The target is an aryl-sulfate sulfotransferase from Pseudomonadota, possibly a single domain of it.

Target sequence: MKKLSVLIANRHATSISLEDEFIDALKKISKALQKSVNDIVTEIDSKREKENLSSAVRVYILKEIEKHSYSKQ

Starting nanobody, numbered sequentially along the chain: QVQLQESGGGLVQAGGSLTLSCAVSGLTFSNYAMGWFRQAPGKEREFVAAIDDRGGITYYTDSVKGRFTISRDNAKNTVFLQMNSLKPEDTAVYYCAADPFNFDEEDYSGDNVDYWGQGTQVTVSS

All structures and binding outcomes here come from computation, and none is a measurement.

## Tyrosines in two loops

What happens when the nanobody takes p.Asp53Tyr in CDR2 and p.Asn112Tyr in CDR3?

Predicted affinity is far lower, so the starting design remains the incumbent. Binder Asp53 hydrogen-bonds to target Ser36 and Asn38, and binder Asn112 to target Lys2 and Lys27. Bulky rings may not fit these polar sites, but the variant cannot be placed reliably enough to tell.

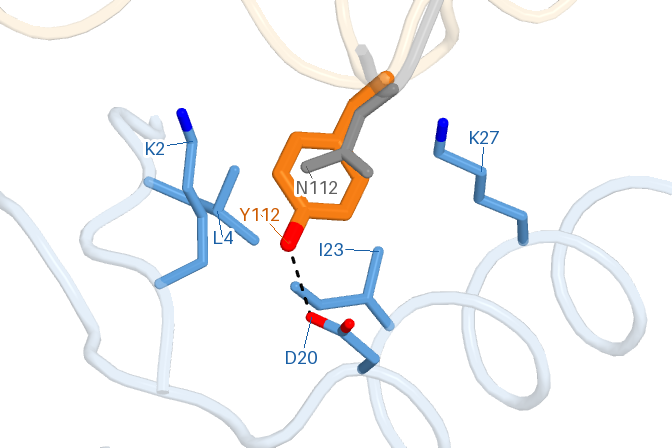
Close-up of p.Asn112Tyr with target Lys2, Ile23 and Lys27, showing the old side chain in gray, the new in orange and the target in blue. The close-ups each come from a single predicted structure, whose polar contacts are dashed; the text counts only contacts that most of the models share.

## Moving a ring along CDR3

How does p.Phe101Val fare alongside p.Asn102Phe?

The modelled interface improves, and this variant becomes the incumbent. Binder Phe101 lies against target Leu4, Ile23, Leu26, Lys27 and Val37; valine keeps only Leu4 and Lys27. Binder Phe102 still touches target Ser5 and adds a backbone-to-backbone hydrogen bond with it. Pairing with this target strand may outweigh the reduced packing and a lost salt bridge from binder Glu106 to target Lys3, though neither substitution is tested alone.

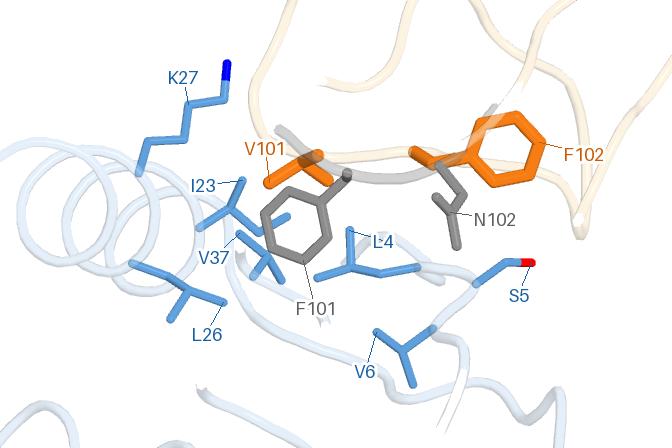
The substitutions p.Phe101Val and p.Asn102Phe with target Leu4, Ser5, Ile23 and Lys27.

## Glycine and glutamine

What follows from p.Ile57Gly in CDR2 with p.Phe102Gln in CDR3?

The pair is predicted to destabilize the complex severely and is dropped. Binder Ile57 covers target Ser5, Val6, Leu7 and Ala13, whereas glycine, lacking a side chain, makes no lasting contact. Binder Gln102 only grazes target Ser5, without the backbone bond. Both losses plausibly loosen the hold on the strand.

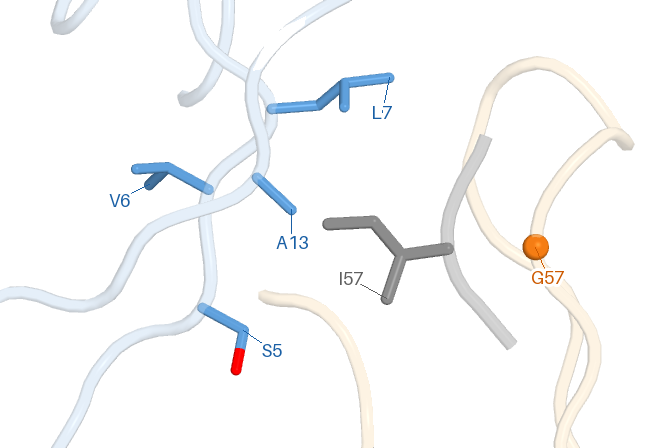
The p.Ile57Gly site with target Ser5, Val6, Leu7 and Ala13.

## Valine and glutamate in CDR3

Does combining p.Pro100Val with p.Asp107Glu make a difference?

The predicted effect is positive, and both substitutions join the incumbent. Binder Pro100 touches only target Lys27, while valine also reaches Ser30 and Lys31 on that helix. Binder Asp107 has no regular partner, but the longer glutamate rests against target Lys2 and Lys3 and hydrogen-bonds to the Lys3 backbone. Binder Asp104 also gains a backbone bond with that lysine. Either extension could account for the gain.

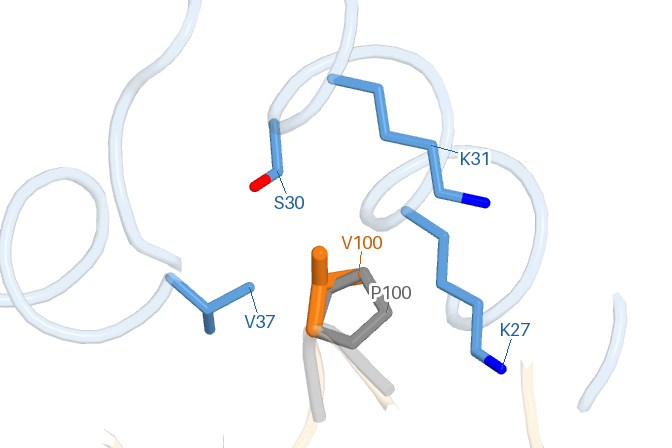
The p.Pro100Val site with target Lys27, Ser30 and Lys31.

## An acid and a hydroxyl

What comes of p.Thr28Glu in CDR1 together with p.Phe102Tyr?

The modelled interface deteriorates sharply, and the incumbent stays. Binder Thr28 hydrogen-bonds to target Gln34, but glutamate finds no consistent partner. Binder Tyr102 keeps phenylalanine's contacts with target Ser5, although binder Asp104 loses its bond to the Ser5 backbone. These modest changes do not fully explain so large a drop.

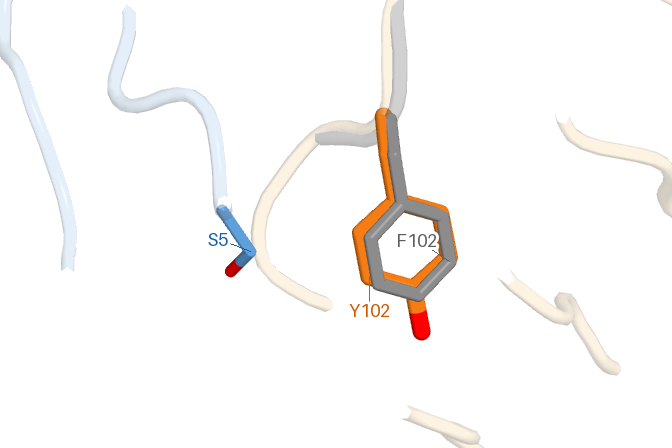
The p.Phe102Tyr site beside target Ser5.

## Exchanging hydrophobic side chains

How does the complex respond to p.Ile57Leu and p.Val101Trp?

Predicted affinity is much lower, and neither is kept. Binder Leu57 retains target Leu7 and trades Ala13 for Ser5 and Val6. Binder Trp101 adds target Ile23 and Val37 to valine's contacts. However, binder Phe102, Asp104 and Glu107 lose packing against target Ser5, Lys3 and Lys2, respectively. The large ring may shift CDR3 along the strand, though leucine could also contribute.

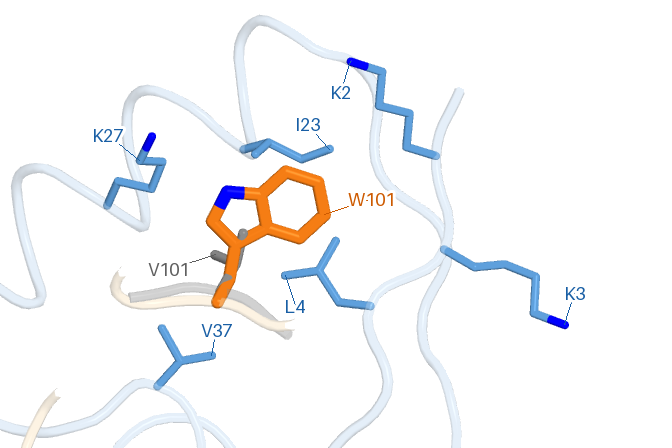
The p.Val101Trp site with target Leu4, Ile23, Lys27 and Val37.

## Serine and phenylalanine

What is the effect of p.Arg54Ser in CDR2 with p.Val100Phe?

It is predicted to be strongly negative, leaving the incumbent in place. Binder Arg54 hydrogen-bonds to target Asn10 and forms a salt bridge with Asp39; short, uncharged serine does neither. Binder Phe100 keeps target Ser30 and Lys31 but lets go of Lys27. The damage may come from either site.

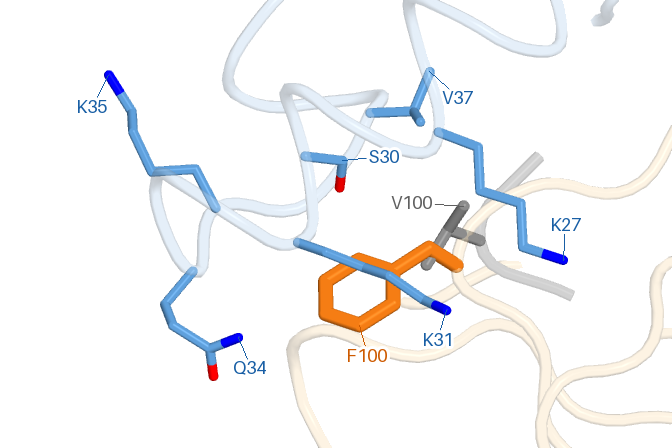
The p.Val100Phe site with target Lys27, Ser30 and Lys31.

## Relocating a negative charge

Where do p.Asp53Asn and p.Val100Asp take the design?

They are predicted to destabilize the complex greatly and are discarded. Binder Asn53 keeps the hydrogen bond to target Asn38 but not Ser36. Binder Asp100 gains a salt bridge with target Lys31, yet gives up packing against it and Ser30. In CDR1, contacts with target Gln34 and Lys35 also go. The new charge pair apparently cannot compensate.

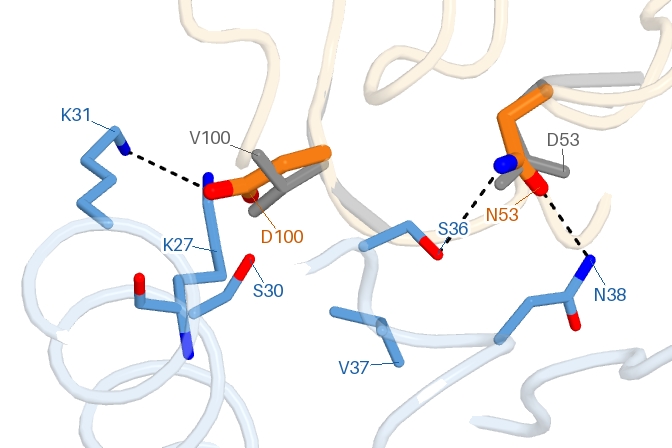
The substitutions p.Val100Asp and p.Asp53Asn with target Lys27, Lys31, Ser36 and Asn38.

## Proline and asparagine in CDR3

What do p.Val101Pro and p.Glu107Asn do together?

Predicted affinity falls steeply, so the incumbent stands. Binder Val101 sits against target Leu4 and Lys27, and binder Glu107 against target Lys2 and Lys3. Proline restricts the backbone, while asparagine is shorter and uncharged. Either might upset the loop, but the variant's placement is too uncertain to say.

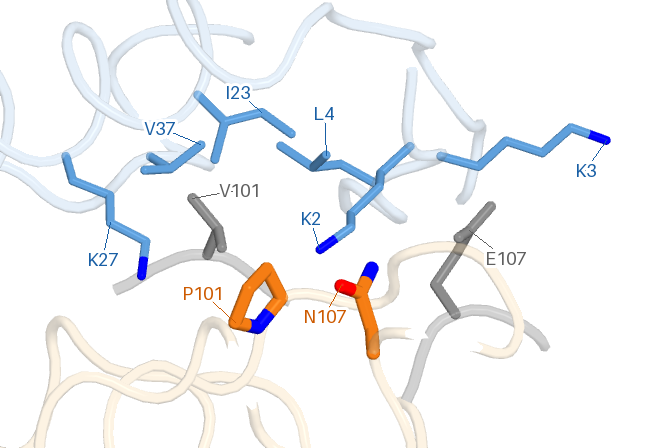
The substitutions p.Val101Pro and p.Glu107Asn laid onto the incumbent's pose, with target Lys2, Lys3, Leu4 and Lys27.

## Two more acids

How do p.Phe102Asp and p.Asn112Glu affect the complex?

The modelled interface deteriorates badly, and both are set aside. Binder Glu112 merely retains asparagine's backbone bond to target Lys27. Binder Asp102 scarcely meets target Ser5, losing the backbone bond. Binder Phe103 also leaves target Lys2 and Leu4, and binder Asp104 loses its backbone pairing with target Lys3. This suggests that CDR3 peels off the strand.

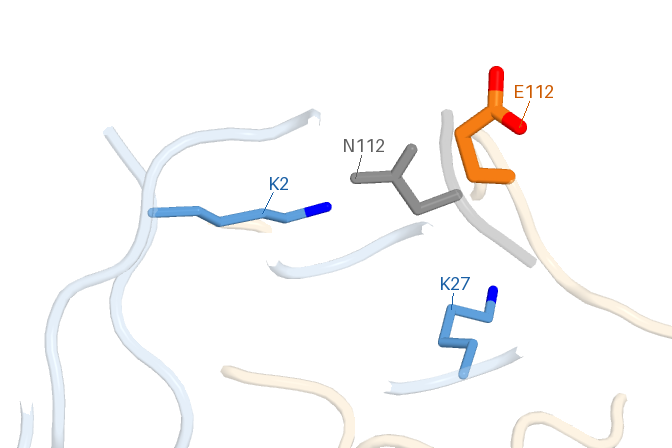
The p.Asn112Glu site with target Lys2 and Lys27.

## Proline and arginine in CDR2

What results from p.Asp53Pro with p.Tyr59Arg?

Predicted affinity is essentially unchanged, and the incumbent is retained. Proline forfeits binder Asp53's bonds to target Ser36 and Asn38, and binder Arg54 loses its salt bridge. Binder Arg59 keeps tyrosine's hydrogen bond to target Ser5. New packing of binder Val100 on target Val37, and binder Asp114 on target Lys31, may offset the losses. Asp53's bonds thus seem dispensable in this setting.

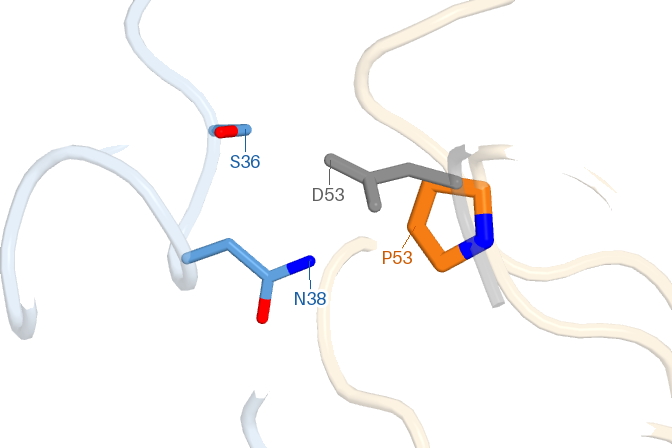
The p.Asp53Pro site with target Ser36 and Asn38.

## Histidine and threonine

How does a variant carrying p.Asp53His and p.Phe102Thr compare?

Its predicted affinity is far lower, and it goes no further. Binder His53 still touches target Ser36 and hydrogen-bonds to Asn38. Binder Thr102, however, has only faint contact with target Ser5, and binder Asp104 loses bonds to the backbone of target Lys3 and Ser5. Weakened strand pairing is the likelier cause, as with glutamine and aspartate at 102.

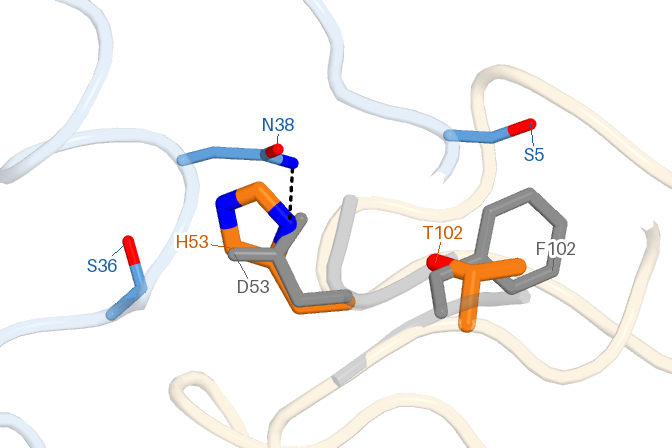
The substitutions p.Asp53His and p.Phe102Thr with target Ser5, Ser36 and Asn38.

## A pair of amides

What about p.Tyr32Gln in CDR1 with p.Asp53Asn?

The predicted effect is heavily negative, and neither is adopted. No dependable pose emerges. Binder Tyr32 only brushes target Lys31, and binder Asp53's bonds to target Ser36 and Asn38 have already been lost once without a net cost, so the contacts leave this result unexplained.

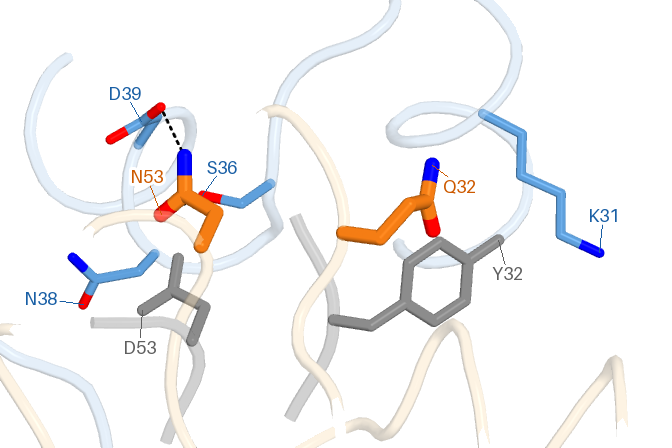
The substitutions p.Asp53Asn and p.Tyr32Gln with target Lys31, Ser36 and Asn38.

## Neighbours in mid-CDR3

What happens with p.Phe103Ser and p.Asp104Glu?

They are predicted to destabilize the complex profoundly, and the incumbent holds. Binder Phe103 nestles against target Lys2, Leu4 and Ile23, while binder Asp104 hydrogen-bonds to target Lys3 and Ser5. Serine removes a hydrophobic ring and glutamate moves the carboxylate outward. Both could matter, but the variant has no trustworthy pose to inspect.

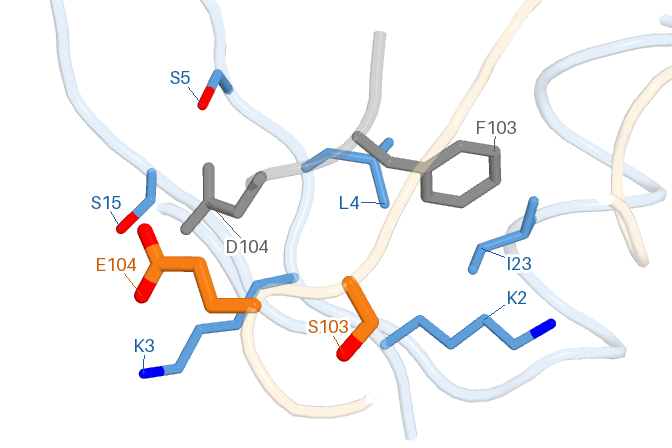
The substitutions p.Phe103Ser and p.Asp104Glu laid onto the incumbent's pose, with target Lys3, Leu4, Ser5 and Ile23.

## Serine and tryptophan

How do p.Asp52Ser in CDR2 and p.Val100Trp work out?

The modelled interface deteriorates greatly, so neither carries forward. Serine gives up binder Asp52's marginal contact with target Leu7 and Asn38. Binder Trp100 keeps valine's partners and adds a hydrogen bond to target Ser30. Yet binder Asn31 loses target Gln34 and Lys35, and binder Asp53 its bond to target Asn38, perhaps because the bulky ring displaces neighbouring loops.

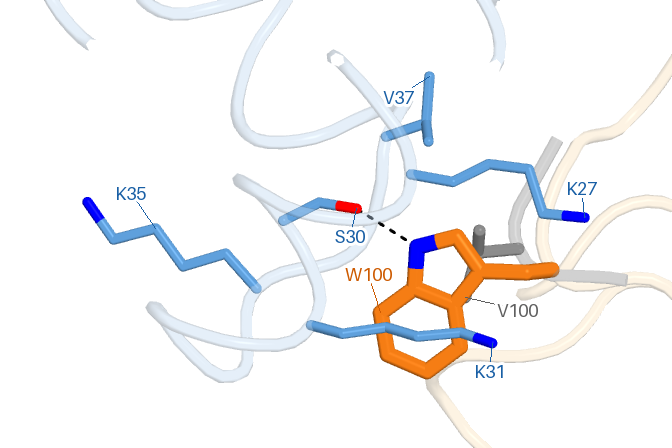
The p.Val100Trp site with target Lys27, Ser30, Lys31 and Lys35.

## Enlarging adjacent side chains

What is the outcome of p.Asp99Glu with p.Val100Phe?

Predicted affinity is much lower, and the incumbent is unchanged. Binder Asp99 forms a salt bridge with target Lys27, and binder Val100 rests on the same helix. Two larger side chains may crowd it, although the variant's position is too uncertain to confirm this.

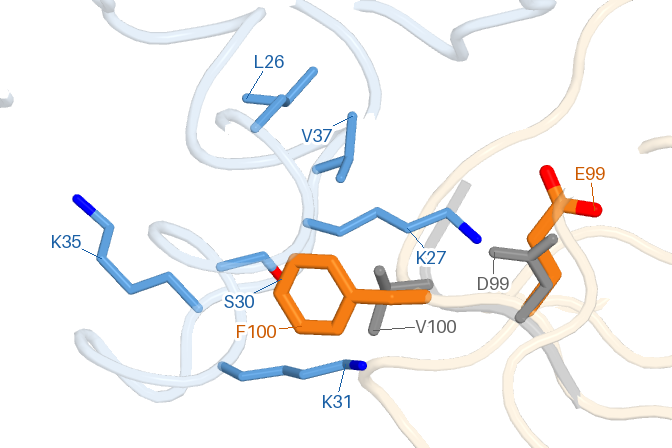
The substitutions p.Val100Phe and p.Asp99Glu laid onto the incumbent's pose, with target Lys27, Ser30 and Lys31.

## What the target wants

The best design carries p.Pro100Val, p.Phe101Val, p.Asn102Phe and p.Asp107Glu. Its modelled interface is confident, and its predicted affinity is far higher than the starting nanobody's.

Final sequence: QVQLQESGGGLVQAGGSLTLSCAVSGLTFSNYAMGWFRQAPGKEREFVAAIDDRGGITYYTDSVKGRFTISRDNAKNTVFLQMNSLKPEDTAVYYCAADVVFFDEEEYSGDNVDYWGQGTQVTVSS

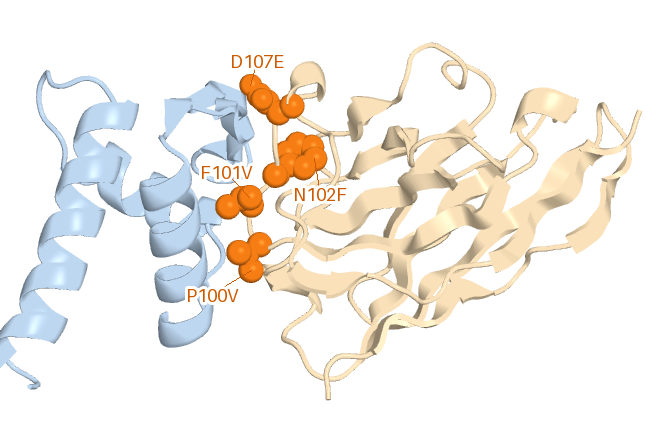
The whole final complex, with the target pale blue, the binder pale orange and side chains that differ from the start as orange spheres.

The predictions favor a CDR3 that follows the target strand from Lys2 to Ser5. Binder Phe102 and Asp104 supply backbone hydrogen bonds, Phe103 supplies hydrophobic packing, and Glu107 reaches the lysines. Against the target helix, they favor compact valines at binder 100 and 101, with binder Asp99 and Asp114 answering the charge of target Lys27 and, for Asp114, Lys31. Binder Ile57 covers target Leu7, while binder Thr28, Asn31, Asp53 and Arg54 add polar contacts from target Gln34 to Asp39, some apparently expendable.

The predictions disfavor large rings at binder 100 or 101, polar replacements at 102, and extra acids that cost packing. Because every variant changes two residues, these preferences are inferences rather than isolated effects.